Q: How does a nanobody hold on to a mostly helical surface where greasy tryptophan, methionine and isoleucine side chains lie among charged ones? It has to cover the first kind without burying the second unpaired. The target here is 8-oxo-dGTP diphosphatase from Paenibacillus cremeus.

Target sequence: MILGSDKMQLVVGAVIYNSDTDRFLCGKRYKYNKWEFIGGKVEEDETPEEALRREVIEEIGCEVKVGDMVKDVQHDNIRLLTYMCDIELGKPVLYEHEALAWIKRDELWMYDFLEADIPTVRELMEWV

Starting nanobody: EVQLVESGGGLVQAGGSLRLSCVASGITLGDGWLAWYRQPPGNERDWVATIYGGGAAYADSVKGRFTVSRDNAKNTLYLQMNSLEPEDTATYYCWDAEEEIWGQGTLVTVSS

Predicted complex (target, then binder):
């Protein structure tokens, strides 16, 4: 018997882009030694966009403009929604991550991203 | 049917060498985004190396000891593993990012 579906945990990721340098801001987590886009869980009573702005402020101290969705990824029991973002205010501060890096589009493949983030990385590398 | 098949694993003494192969069928590997991962017993799958276009990247734990390469004429991805350590013991998997497929794995055991 197939078990009934559990609710997917909704998670957001900020694809923070600098168009002048064609670079994306990514963070490396202590716990997993893996790279990710800045983000986190969507809490009760907030939209994905609200969660994204909250997580970016909490984790790197920046306000972002949220743009178009990049990918809607289902991985294990999570649903990861990633969105293009621009920093509107602040400079990234290392609050929670081991490291932050502005990674060139054509160098993203050189980094060990979380599996859930890889579809987004692949999409970004395919943009013209 | 698209398939990746790893081979070349086995038991080796510390300090030894092995070359792993990953043969693709149903697709042409070309200059695409290909990688090796490994899963130590009882642990999560760890990234080992990536090859993309004309470049390669390595996890810090294997830099200088492992070399990823490909032979397009044989449609095969390789991992040359030198100076093996017991900590390299794992099942090694090849992965194709474009097809989003994994091989079935090949076991490498490094004894002290």
């Amino acid at each position: 018997m197939i078990l009934g579906s559990d609710k997917m945990q909704l998670v957001v990721g900020a694809v923070i882009y600098n168009s002048d340098t064609d670079r994306f801001l990514c963070g490396k987590r202590y716990k997993y030694n893996k790279w990710e886009f800045i983000g986190g869980k969507v809490e009760e009573d907030e939209t994905p966009e609200e969660a994204l702005r909250r997580e970016v402020i909490e984790e790197i101290g920046c306000e972002v403009k949220v743009g178009d969705m990049v990918k809607d990824v289902q991985h294990d029991n999570i649903r990861l929604l990633t969105y293009m973002c621009d920093i509107e205010l602040g400079k990234p501060v290392l609050y929670e991550h081991e490291a932050l890096a502005w990674i060139k589009r054509d160098e993203l493949w050189m980094y060990d991203f979380l599996e859930a983030d890889i579809p987004t990385v692949r999409e970004l590398m395919e943009w013209v | 049917e698209v398939q990746l098949v790893e081979s070349g694993g086995g038991l080796v003494q510390a300090g030894g060498s092995l070359r792993l192969s990953c043969v693709a069928s149903g697709i042409t590997l070309g200059d695409g985004w290909l990688a090796w991962y490994r899963q130590p017993p009882g642990n999560e799958r760890d990234w080992v190396a990536t090859i993309y276009g004309g470049g390669a990247a390595y996890a810090d734990s294997v830099k200088g000891r492992f070399t990823v390469s490909r032979d397009n004429a044989k449609n095969t991805l390789y991992l040359q593993m030198n100076s093996l350590e017991p900590e390299d013991t794992a099942t090694y998997y090849c992965w194709d990012a474009e097809e989003e497929i994994w091989g079935q794995g090949t076991l490498v055991t490094v004894s002290s």

A: Every structure and every effect on binding here comes from prediction, not measurement. Residues are numbered sequentially along each chain, not by an antibody scheme.

In the starting binder, Trp33 of CDR1 lies against target Trp109, Val121, Arg122 and Met125. In CDR2, Thr50 and Tyr52 meet target Trp109, and Ala57 meets target Met110. In CDR3, Trp95 covers target Ile118, while Ala97 and Glu100 engage target Arg122. Framework Trp47 rests on target Asp112. This is our first reference, meaning the best design so far.

Q: Is A57T/A97V an improvement over the reference?

A: No, it is predicted to be a large step backward. Binder Ala57 touches target Met110, and the Ala97 backbone hydrogen-bonds to target Arg122. With branched side chains at both positions, no reliable pose emerges. Either could cause crowding, but the pair cannot tell us which.

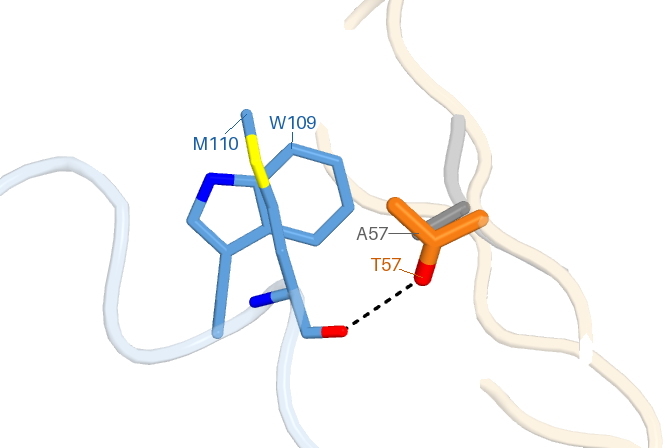
A57T beside target Trp109 and Met110, with the old side chain in gray, the new one in orange and target residues in blue. Each close-up shows one of several predicted models, with close polar atoms joined by dashes; the discussion ignores those that don't recur across predictions.

Q: Would I51T/Y52K hurt the binder's grip?

A: No, the predicted grip improves, and this becomes the reference. In CDR2, Ile51 has no steady contact, whereas Thr51 grazes target Trp109. Lys52 keeps the tyrosine's contact with that ring but gives up target Met125, and framework Tyr37 gains a hydrogen bond to target Asp112. Lysine's long, positively tipped chain may suit an aromatic face, though neither mutation can take sole credit.

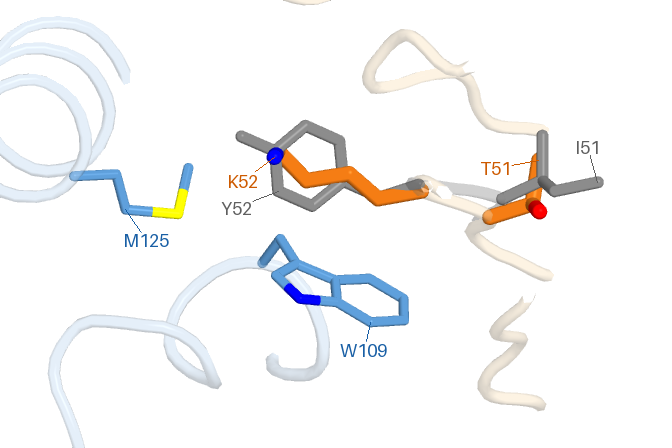
I51T/Y52K with target Trp109 and Met125.

Q: Should I prioritize T51E/G55Y when choosing binders to make?

A: No, predicted binding falls sharply. Binder Thr51 and Gly55 only brush target Trp109, yet the variant finds no convincing placement. The added charge, or a bulky ring replacing flexible glycine, might disturb CDR2.

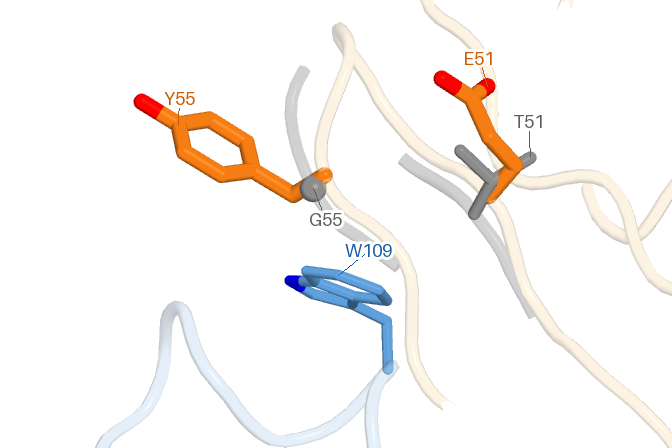
T51E/G55Y laid onto the reference pose, with target Trp109.

Q: Can I order K52W without worrying about losing binding?

A: No, binding is expected to drop steeply. Binder Lys52 lies against target Trp109, and with tryptophan there the complex becomes uncertain. A broad, rigid ring may not fit where a flexible chain does.

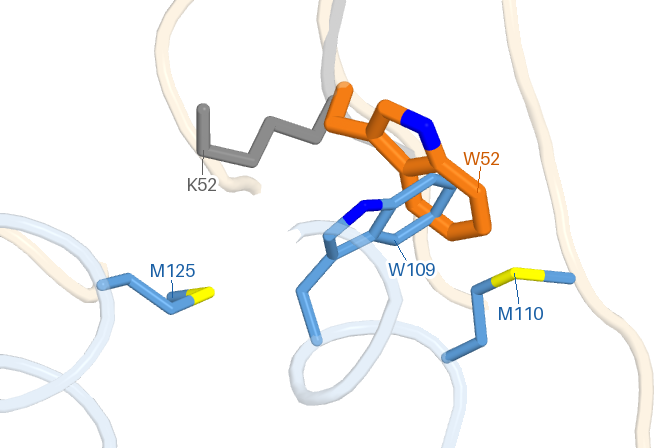
K52W laid onto the reference pose, with target Trp109, Met110 and Met125.

Q: Is K52V a poorer binder than the reference?

A: Yes, a far poorer one in the prediction, with no dependable pose. Valine is small and hydrophobic, so excess size cannot be the only hazard here. It may lack the reach or charge that lysine brings to target Trp109.

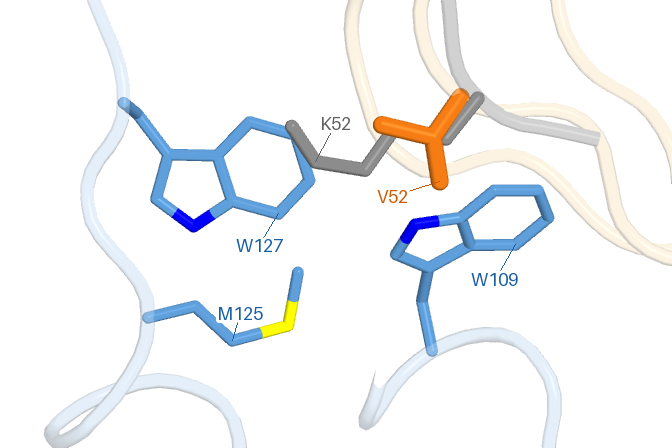
K52V with target Trp109, Met125 and Trp127.

Q: Is binding preserved, improved or reduced following A57D?

A: Greatly reduced, according to the prediction. Binder Ala57 offers a methyl group to target Met110, while the aspartate variant has no settled position. Stripping water from a carboxylate beside methionine is probably costly.

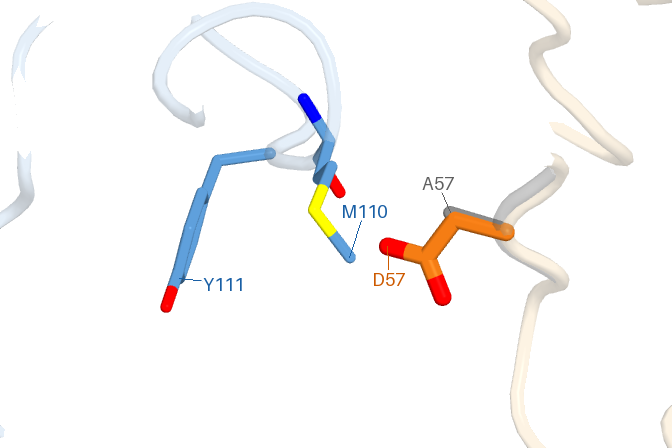
A57D laid onto the reference pose, with target Met110 and Tyr111.

Q: Does T50L/K52Y improve on the reference?

A: No, it is a big computed setback. Binder Thr50 and Lys52 both lean on target Trp109, and their replacements yield no trustworthy complex. Tyr52 does dock in the starting design, which casts suspicion on the larger Leu50, but that mutation is not tested alone.

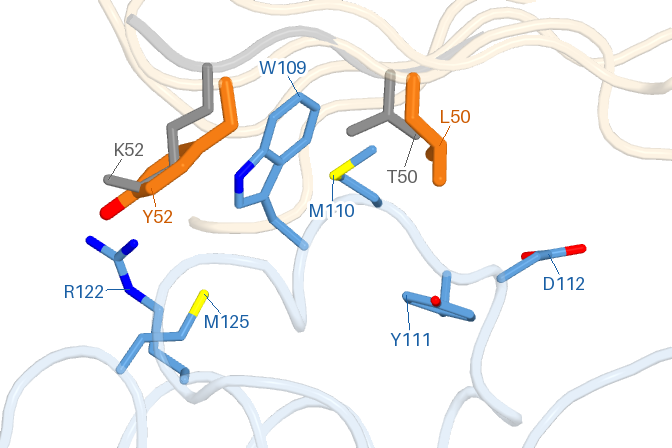
T50L/K52Y with target Trp109, Met110, Tyr111, Asp112, Arg122 and Met125.

Q: Would W33I loosen the binder's hold?

A: Yes, modelled binding weakens greatly. In the reference, binder Trp33 spans target Trp109, Ile118, Val121, Arg122 and Met125. Isoleucine gives no reliable pose, suggesting that this patch needs the breadth of the indole ring as well as its greasiness.

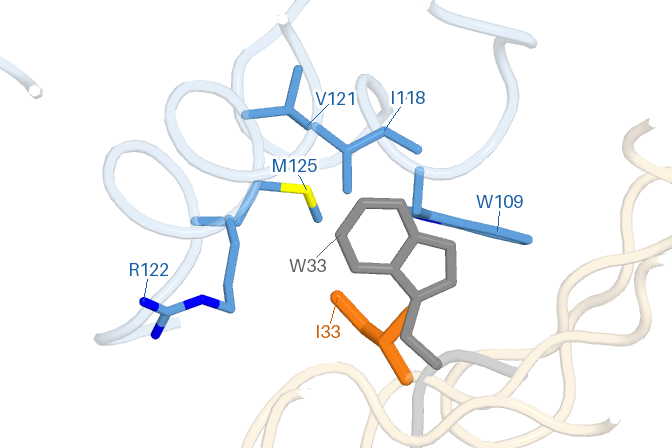
W33I with target Trp109, Ile118, Val121, Arg122 and Met125.

Q: Does G55A/E98H deserve priority?

A: No, predicted binding falls a long way. Binder Ala55 meets target Trp109 more fully than glycine does. In CDR3, His98 skims target Arg122, as Glu98 does, and also target Glu126. Elsewhere, however, binder Trp33 loses target Ile118, and binder Tyr37 loses its hydrogen bond to target Asp112. Those losses may outweigh the local gain.

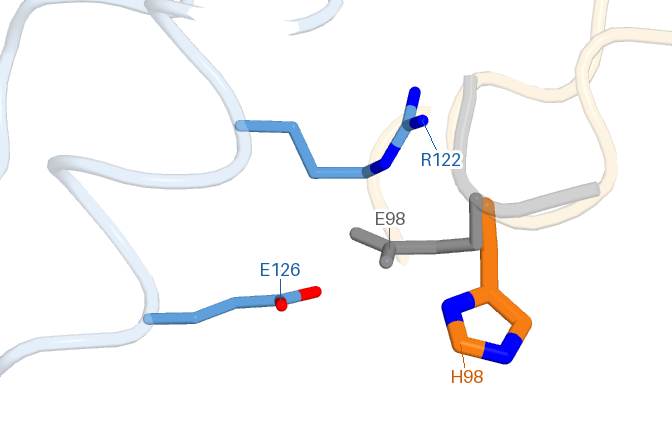
E98H with target Arg122 and Glu126.

Q: Is K52S/G55V safe to order?

A: No, expect much weaker binding. Binder Lys52 rests on target Trp109 with Gly55 at its fringe, and the variant cannot be placed with confidence. Serine may be too short, or valine may strain the loop.

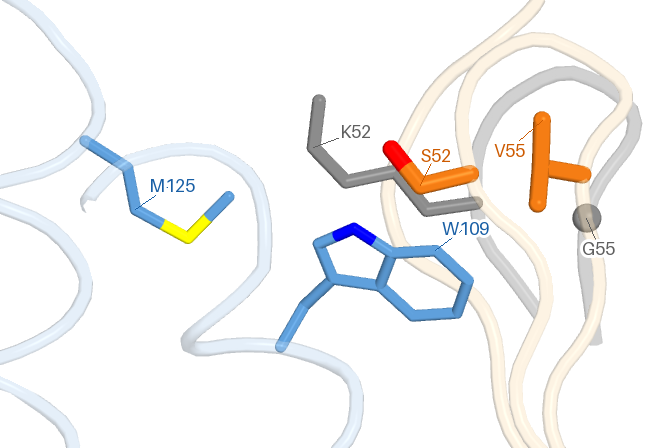
K52S/G55V with target Trp109 and Met125.

Q: Does A97D make a poorer binder than the reference?

A: Yes, it is predicted to be much poorer. Binder Ala97 starts out with a backbone hydrogen bond to target Arg122, so an acid might seem a natural partner. Instead the binder docks differently, with Asp97 against target Trp109. A nearby opposite charge does not guarantee a salt bridge.

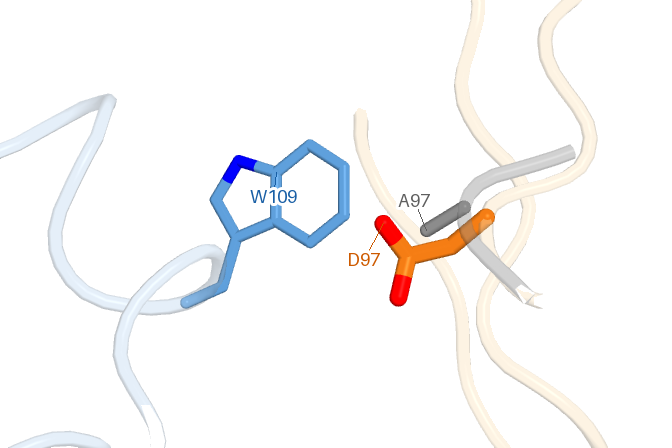
A97D with target Trp109, the reference binder laid onto the variant's pose.

Q: Does K52T preserve, improve or reduce binding?

A: It reduces computed binding severely. The contact between binder Lys52 and target Trp109 gives way to an uncertain pose. Threonine resembles valine in shape, so adding polarity apparently does not rescue a short, branched side chain.

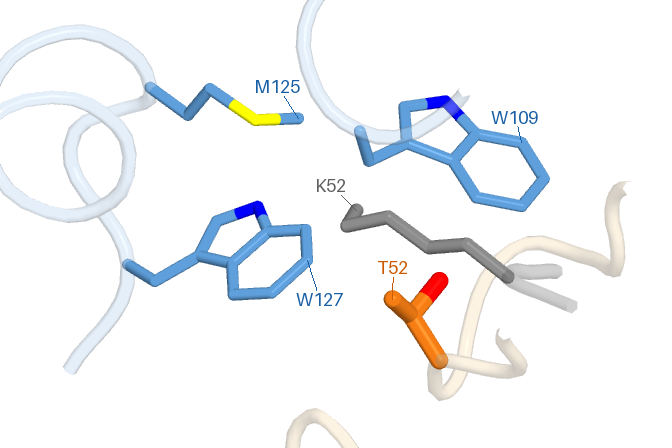
K52T with target Trp109, Met125 and Trp127.

Q: Is W95D/E100D an improvement?

A: No, it is a major step backward in the prediction, with no credible placement. Binder Trp95 covers target Ile118, and Glu100 lies along target Arg122 and forms a salt bridge with it. One mutation swaps a hydrophobic cover for a charge and the other shortens the acid's reach, so either could contribute.

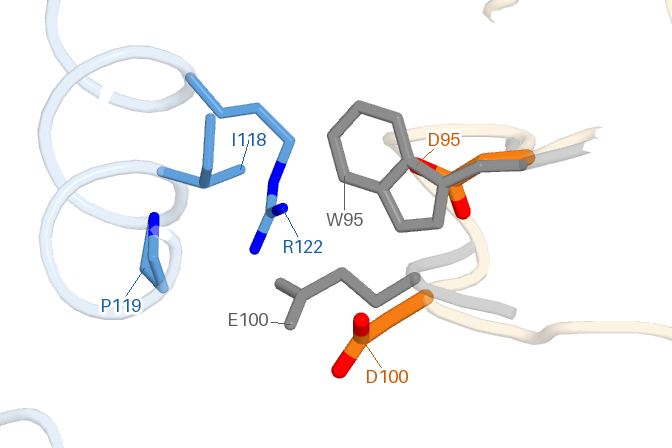
W95D/E100D laid onto the reference pose, with target Ile118, Pro119 and Arg122.

Q: Would G55R/E100L hurt the grip?

A: No, modelled binding improves, and this becomes the reference, keeping I51T/Y52K. Where binder Gly55 only grazes target Trp109, Arg55 lies against it and forms a salt bridge with target Glu107. Binder Leu100 trades the salt bridge to target Arg122 for hydrophobic contact with target Ile118. Binder Tyr37 also settles against target Asp112, and the binder's Glu98 backbone hydrogen-bonds to target Arg122. Fuller coverage of the greasy surface may explain the gain, but each mutation's share is unknown.

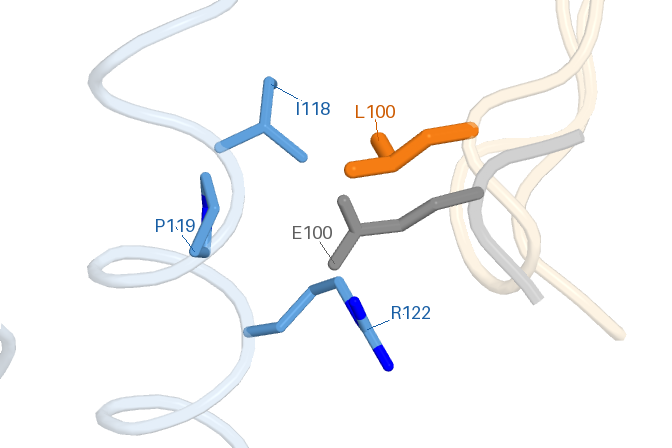
E100L with target Ile118, Pro119 and Arg122.

Q: Should I prioritize K52A?

A: No, predicted binding falls heavily, and no pose is convincing. Alanine removes most of the side chain that meets target Trp109, and binder Arg55 apparently cannot make up for it.

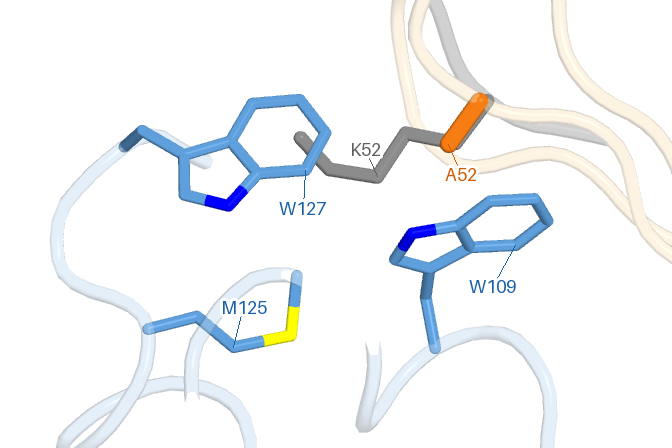
K52A with target Trp109, Met125 and Trp127.

Q: Can I order A57V without fear of losing binding?

A: Yes, binding is predicted to improve, and the mutation joins the reference. Binder Val57 sits against target Met110, as alanine does. Its extra methyl groups probably fit the methionine more snugly, without the charge that aspartate brings.

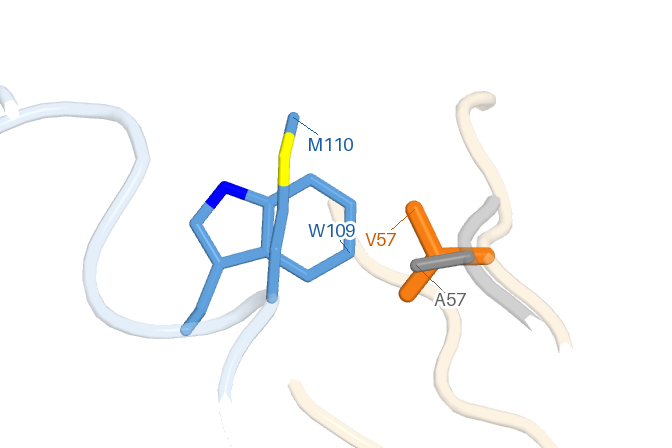
A57V with target Trp109 and Met110.

Q: Which design comes out best overall?

A: The one carrying I51T/Y52K/G55R/A57V/E100L. It is predicted to bind far better than the start, with a confidently modelled interface.

Its sequence is: EVQLVESGGGLVQAGGSLRLSCVASGITLGDGWLAWYRQPPGNERDWVATTKGGRAVYADSVKGRFTVSRDNAKNTLYLQMNSLEPEDTATYYCWDAEELIWGQGTLVTVSS

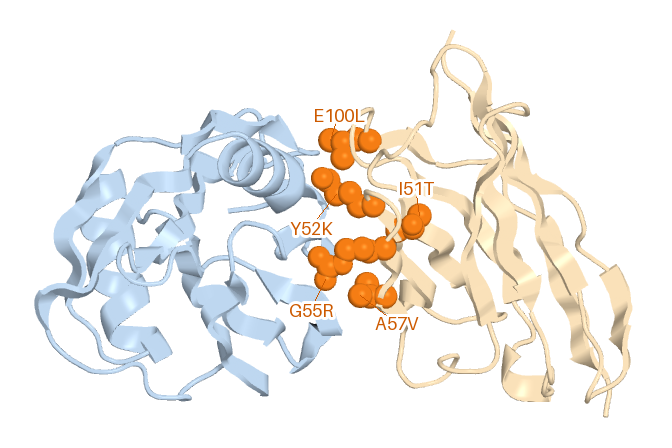
The whole final complex, with the target in pale blue, the binder in pale orange and side chains that differ from the start as orange spheres.

Q: So what does this target want from a binder?

A: The predictions favor broad coverage of its hydrophobic surface, centered on a large aromatic ring at binder Trp33. Target Trp109 is also flanked by binder Thr50, Lys52 and Arg55. Lysine is strongly preferred at 52 over tryptophan, valine, threonine or alanine. Arg55 keeps its ring contact in the final model but not its salt bridge, so that pairing is less certain.

They also favor a modest nonpolar side chain, binder Val57, on target Met110. Binder Trp95 and Leu100 cover target Ile118, with the leucine reaching target Pro119. Hydrogen bonds serve the charged residues: binder Tyr37 to target Asp112, which binder Trp47 also touches, and the binder's Glu98 backbone to target Arg122, although Glu98 sits near the like-charged target Glu126.

The predictions argue against shrinking binder Trp33, replacing Lys52, or putting aspartate at 57 or 97. Acids at binder positions 51 and 95 are suspect too, though each appears only alongside another mutation.